The target is the XisI protein from Runella, or possibly one domain of it. Its binding site spans several strands, the loops beside them and a helical stretch. The binder is a 70-residue minibinder that meets this surface with two helices.

Target sequence: MEKLKQYQTILCELVENFAQTPFSVQPNLENQAITDTVHNHFQVVTLGWENNKFVFETVLHFDIKDGKIWIQQNWTDILIDEELIRRGVNKEDIILGFLPPYAREYAQLTA

Starting binder: SKEELKKAVVKAYLKVRRFLSKMMRFMFEAISAADDDDEDTPEMSSKLMDFFREAIKILEDVFDKIFKRV

All the structures and binding changes here are computed predictions, and none has been measured. Every substitution is made in the binder, and each variant is compared with the parent sequence, meaning the best design so far.

Does aspartate in place of Ser21 improve affinity for the target?

Prediction: No, affinity drops. Ser21, on the first helix, hydrogen-bonds to the backbone of the target's Thr76. Aspartate loses that bond, only grazing the target's Asn74 and Trp75, and the binder shifts. Its negative charge may sit poorly near the target's Asp77.

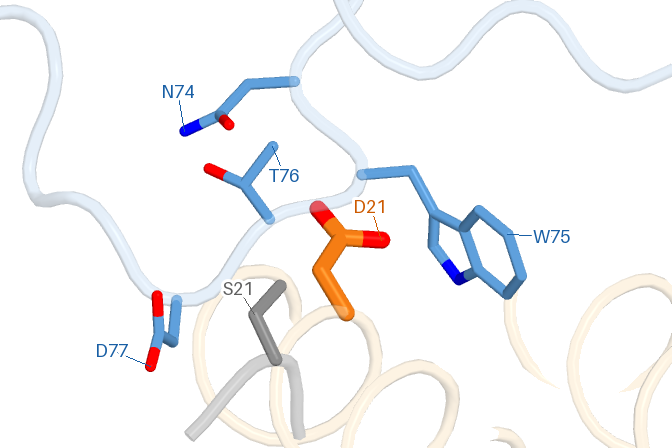
Aspartate in place of Ser21 near the target's Asn74 to Asp77, with the old side chain gray, the new one orange and target residues blue. Each close-up shows one of several predicted models, with close polar atoms joined by dashes; a bond that most other predictions lack is treated as absent in the text.

Which way does binding move with phenylalanine in place of Leu14, tryptophan in place of Met24, lysine in place of Glu43 and asparagine in place of Ser46?

Prediction: Sharply downward, with no reliable bound structure. In the parent, Leu14 rests against the target's Leu96 and Phe98, and Ser46 hydrogen-bonds to its Glu50. Larger side chains might crowd either spot, but no single substitution can be blamed.

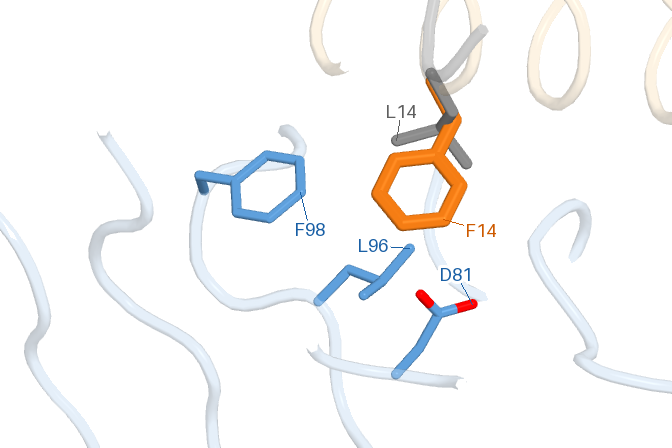
Phenylalanine in place of Leu14, with the target's Asp81, Leu96 and Phe98.

How does binding change with glutamate in place of Ala8, glutamine in place of Arg17, arginine in place of Thr41 and lysine in place of Arg53?

Prediction: It erodes. Position 17 loses hydrogen bonds to the target's Gln73 and Asn74, and position 41 leaves its Val25. The new lysine keeps a salt bridge to the target's Glu57 but not to Glu50, while position 8 stays off the interface. The binder also shifts, so the loss may have several sources.

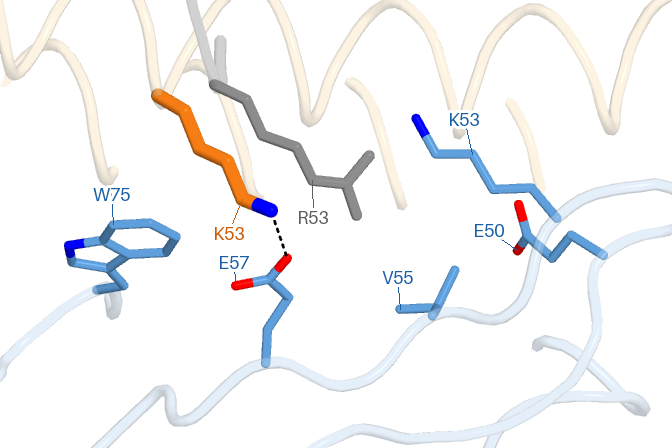
Lysine in place of Arg53, with the target's Glu50, Lys53, Val55, Glu57 and Trp75.

Does affinity improve with leucine in place of Lys6, isoleucine in place of Val10, methionine in place of Leu59 and phenylalanine in place of Glu60?

Prediction: No, it falls steeply, and the binder has no dependable placement. The parent's Lys6 and Val10 lie against the target's Tyr106, while Leu59 and Glu60 just brush its Trp75. Extra hydrophobic bulk may not fit, though the culprit is unclear.

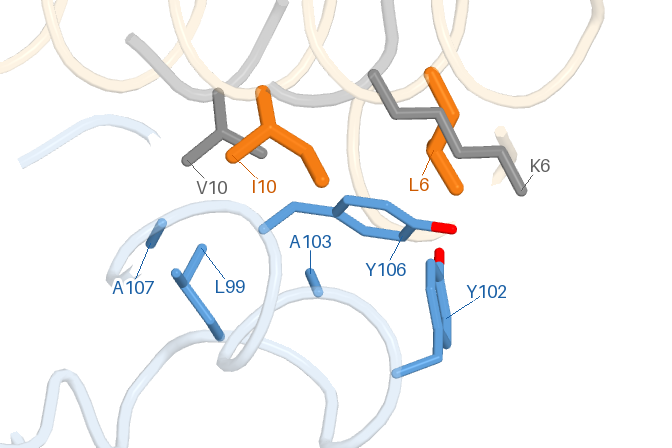
Isoleucine in place of Val10 and leucine in place of Lys6, near the target's Tyr102, Tyr106 and Ala107.

Which direction does binding take with tyrosine in place of Phe67?

Prediction: Steeply downward. Both rings, near the end of the second helix, touch the target's Tyr102, Ala103 and Tyr106, so the local contacts don't explain the drop. Farther off, the binder's Leu14, Arg17 and Ser21 each lose a contact, although other contacts form. The added hydroxyl may be hard to accommodate in this largely nonpolar patch.

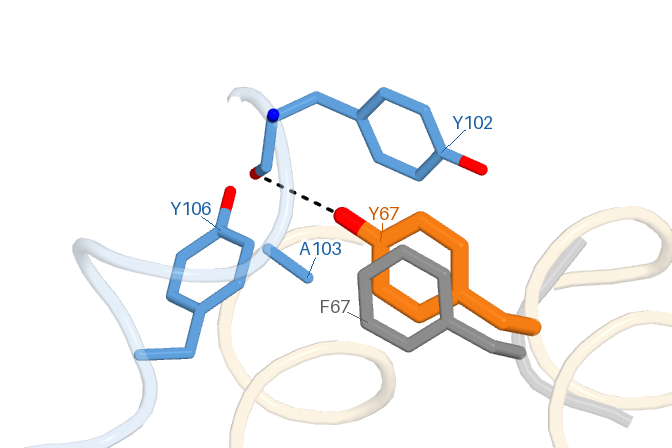
Tyrosine in place of Phe67, with the target's Tyr102, Ala103 and Tyr106.

What does histidine in place of Phe52 do to binding?

Prediction: It boosts binding. Phe52, on the second helix, has no lasting contact with the target, whereas histidine lies against the target's Trp75. The binder's Ser21 also gains a hydrogen bond to that tryptophan's backbone, though some contacts elsewhere lapse. The smaller, more polar ring may settle more easily beside the indole. His52 joins the parent sequence.

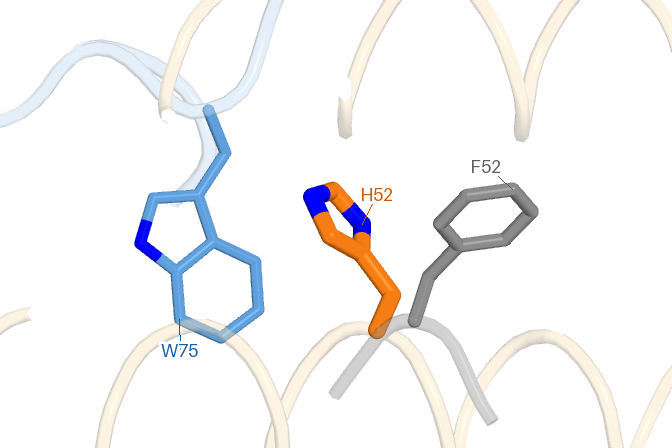
Histidine in place of Phe52, beside the target's Trp75.

Does arginine in place of Glu3 raise affinity?

Prediction: No, affinity is about steady. Arginine keeps the contact with the target's Tyr106 and adds a salt bridge to its Glu105. A charge pair at the end of a helix is probably exposed to water, which could explain its small worth. Glu3 stays.

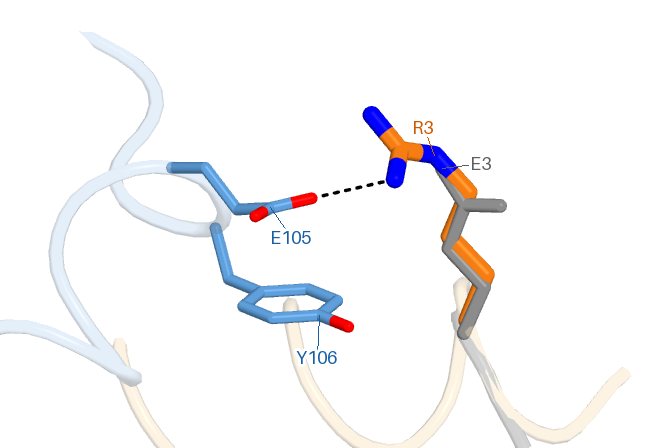
Arginine in place of Glu3, with the target's Glu105 and Tyr106.

Where does binding go with valine in place of Ser21, arginine in place of Lys22, valine in place of Ser32 and isoleucine in place of Arg53?

Prediction: A long way down. The valines cannot make the serines' side-chain hydrogen bonds to the target's Trp75 backbone and Ser24, and isoleucine gives up the salt bridge to its Glu57. Position 22 still touches the target's Asp77. The combined loss of polar links is a plausible cause.

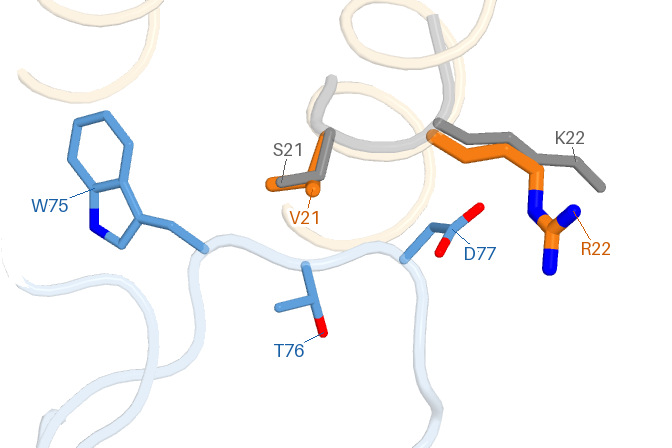
Valine in place of Ser21 and arginine in place of Lys22, with the target's Trp75, Thr76 and Asp77.

How does glutamine in place of Arg17, on its own, change binding?

Prediction: It weakens binding greatly. Arginine hydrogen-bonds to the target's Gln73 and the backbone of Asn74, and leans on Phe98. The shorter glutamine only skims Phe98, and the binder's Ser21 loses its backbone bond too. Arginine's reach and flat, hydrogen-donating tip seem suited to this mixed polar and aromatic spot.

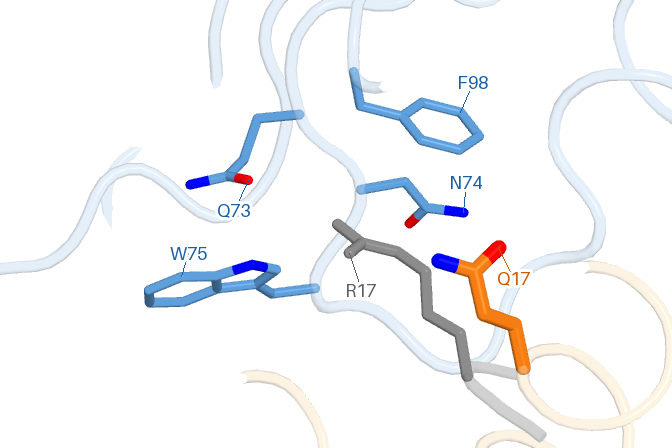
Glutamine in place of Arg17, with the target's Gln73, Asn74, Trp75 and Phe98.

Is affinity higher with valine in place of Leu14, tyrosine in place of both Phe28 and Phe63, and glutamine in place of Asp64?

Prediction: No, it is far lower, and no trustworthy complex emerges. In the parent, all four touch the target: Phe63, for instance, covers its Leu99, Pro100 and Ala103, and Asp64 hydrogen-bonds to its Tyr102. Disturbing several anchors together may be too much.

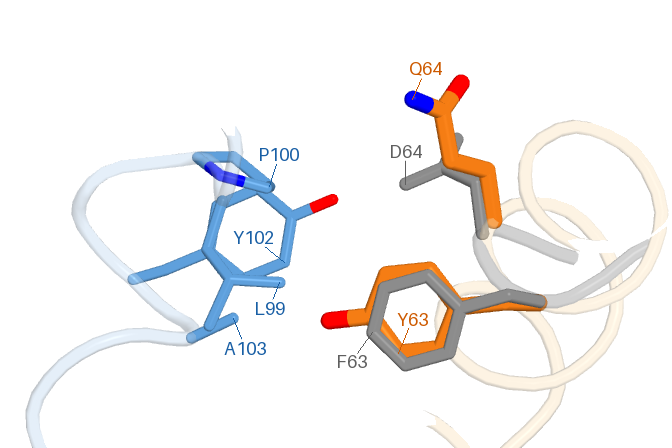
Tyrosine in place of Phe63 and glutamine in place of Asp64, with the target's Leu99, Pro100, Tyr102 and Ala103.

Which way does isoleucine in place of Glu3 push binding?

Prediction: Neither way to any real degree. Isoleucine touches the target's Tyr106 just as glutamate and arginine do. This position appears indifferent to charge, and the parent is unchanged.

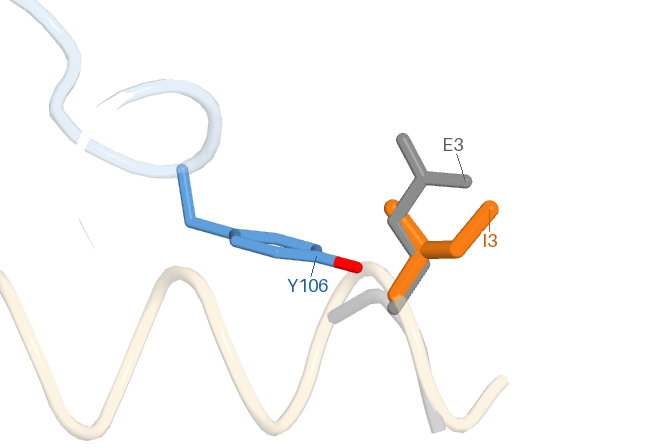
Isoleucine in place of Glu3, beside the target's Tyr106.

What happens to binding with asparagine in place of Ser21?

Prediction: It stays about as is. Asparagine trades serine's bond to the backbone of the target's Trp75 for bonds to the backbone of Asn74 and Thr76. Gains and losses elsewhere may cancel out. Unlike aspartate or valine, it can donate hydrogen bonds as serine does, which may be why it is tolerated. The parent keeps Ser21.

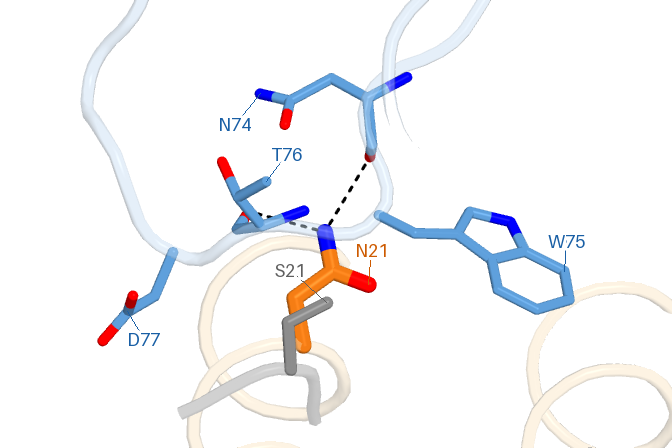
Asparagine in place of Ser21, with the target's Asn74 to Asp77.

Does affinity improve with glutamine in place of Lys7, histidine in place of Arg18, asparagine in place of Ser21 and arginine in place of Met49?

Prediction: Yes, affinity improves. Gln7 reaches the target's Gln108 as well as Tyr106, His18 keeps the contacts with its Asp77 and Leu79, and Asn21 again bonds to its backbone. Arg49 exchanges methionine's contact with the target's Leu29 for a salt bridge to Glu50 and packing against Glu57, while still touching Val55.

A positive charge plausibly suits that acidic pair, but the gain belongs to the set, especially as Asn21 alone makes little predicted difference. All four enter the parent sequence, in which Arg17 now rests on the target's Phe98 without its earlier hydrogen bonds.

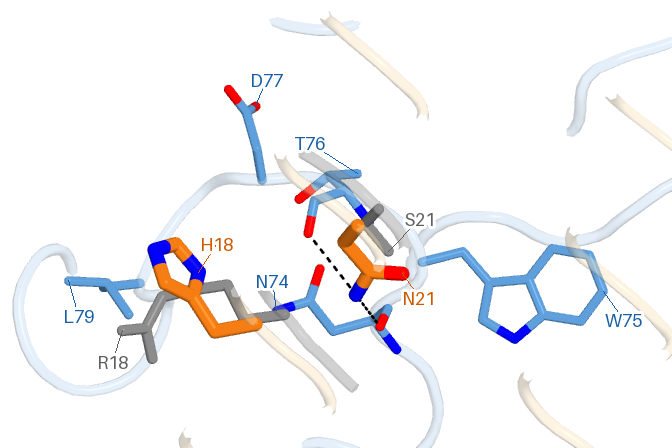
Asparagine in place of Ser21 and histidine in place of Arg18, with the target's Asn74 to Asp77 and Leu79.

In which direction does binding go with isoleucine in place of Arg17, leucine in place of His18, threonine in place of Lys22 and histidine in place of Asp50?

Prediction: Downward. Position 17 loses the target's Phe98, and position 50 loses its salt bridge to the target's Lys53. Positions 18 and 22 keep their contacts, making the other two the likelier causes.

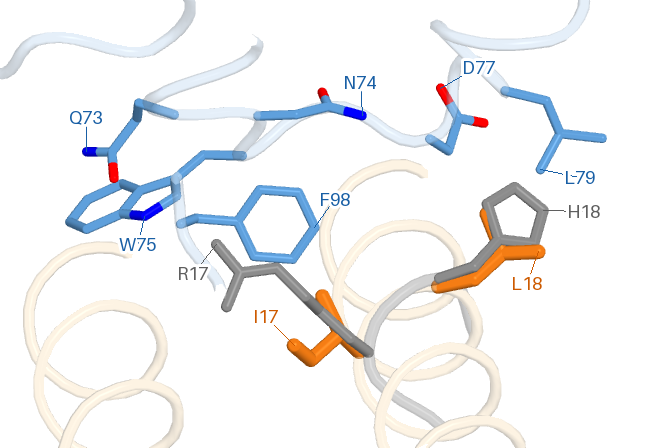
Leucine in place of His18 and isoleucine in place of Arg17, near the target's Asp77, Leu79 and Phe98.

How does leucine in place of Ile56 affect binding?

Prediction: It leaves binding much the same. Leucine sits more fully against the target's Trp75, and the binder's Arg17 regains its bond to the Asn74 backbone. The added contacts bring no clear benefit, so Ile56 remains.

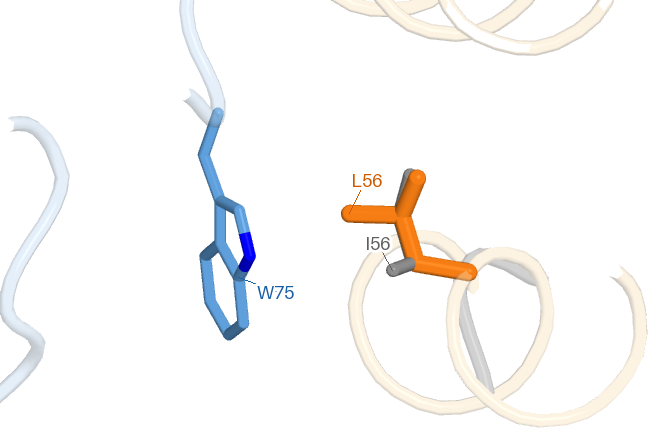
Leucine in place of Ile56, beside the target's Trp75.

Does affinity rise with phenylalanine in place of Arg17, arginine in place of Pro42, and tyrosine in place of both Asp50 and Phe63?

Prediction: No, it drops sharply. Position 17 leaves the target's Phe98, position 50 loses its salt bridge, and Tyr63 no longer holds the target's Leu99, Pro100 and Ala103. Arg42 trades contact with the target's Asn51 for a backbone hydrogen bond to Gln26, apparently too little to compensate.

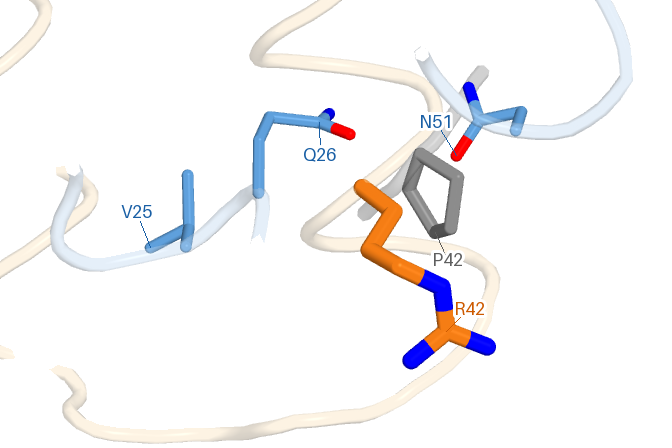
Arginine in place of Pro42, with the target's Val25, Gln26 and Asn51.

Which way does binding shift with valine in place of Leu14, tyrosine in place of both Ile31 and Thr41, and histidine in place of Pro42?

Prediction: Far downward. The shorter Val14 keeps the target's Phe98 but loses Leu96, and the binder's Phe63 slips off the target's Leu99. Tyr41 adds a hydrogen bond to the target's Gln26, His42 still touches its Asn51, and Tyr31 makes no lasting contact. Looser hydrophobic packing may outweigh the gains.

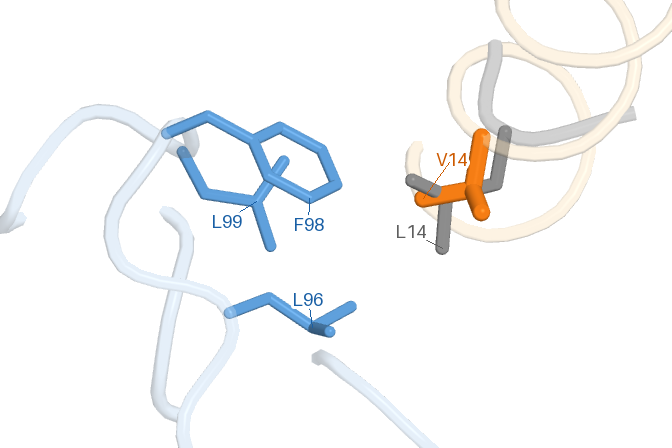
Valine in place of Leu14, with the target's Leu96, Phe98 and Leu99.

The best design overall carries Gln7, His18, Asn21, Arg49 and His52. It is predicted to bind far better than the starting binder, with a confidently modelled interface.

Final binder: SKEELKQAVVKAYLKVRHFLNKMMRFMFEAISAADDDDEDTPEMSSKLRDFHREAIKILEDVFDKIFKRV

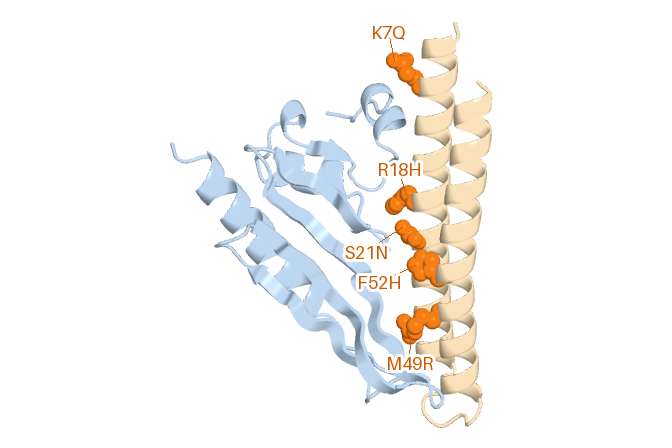
The final complex, with the target pale blue, the binder pale orange and side chains that differ from the start as orange spheres.

The predictions favor a binder that covers the target's hydrophobic stretch from Leu96 to Tyr106 with nonpolar side chains: Val10, Leu14, Phe63 and Phe67. Tyrosine is best avoided at 67. Changes at the other three also fare badly, though only ever in combination.

Around the target's Trp75, the predictions favor histidine over phenylalanine at binder position 52, and a small, neutral hydrogen-bond donor at 21, serine or asparagine rather than aspartate. Position 17 does best with arginine, as every variant replacing it loses predicted affinity.

Along the target's strands, the favored design matches charges, with binder Arg49 and Arg53 facing Glu50 and Glu57, and binder Asp50 facing the target's Lys53, although none of these pairs is tested alone. Binder position 3 is permissive, and 56 accepts isoleucine or leucine. An extra contact at either is no guarantee of better predicted binding.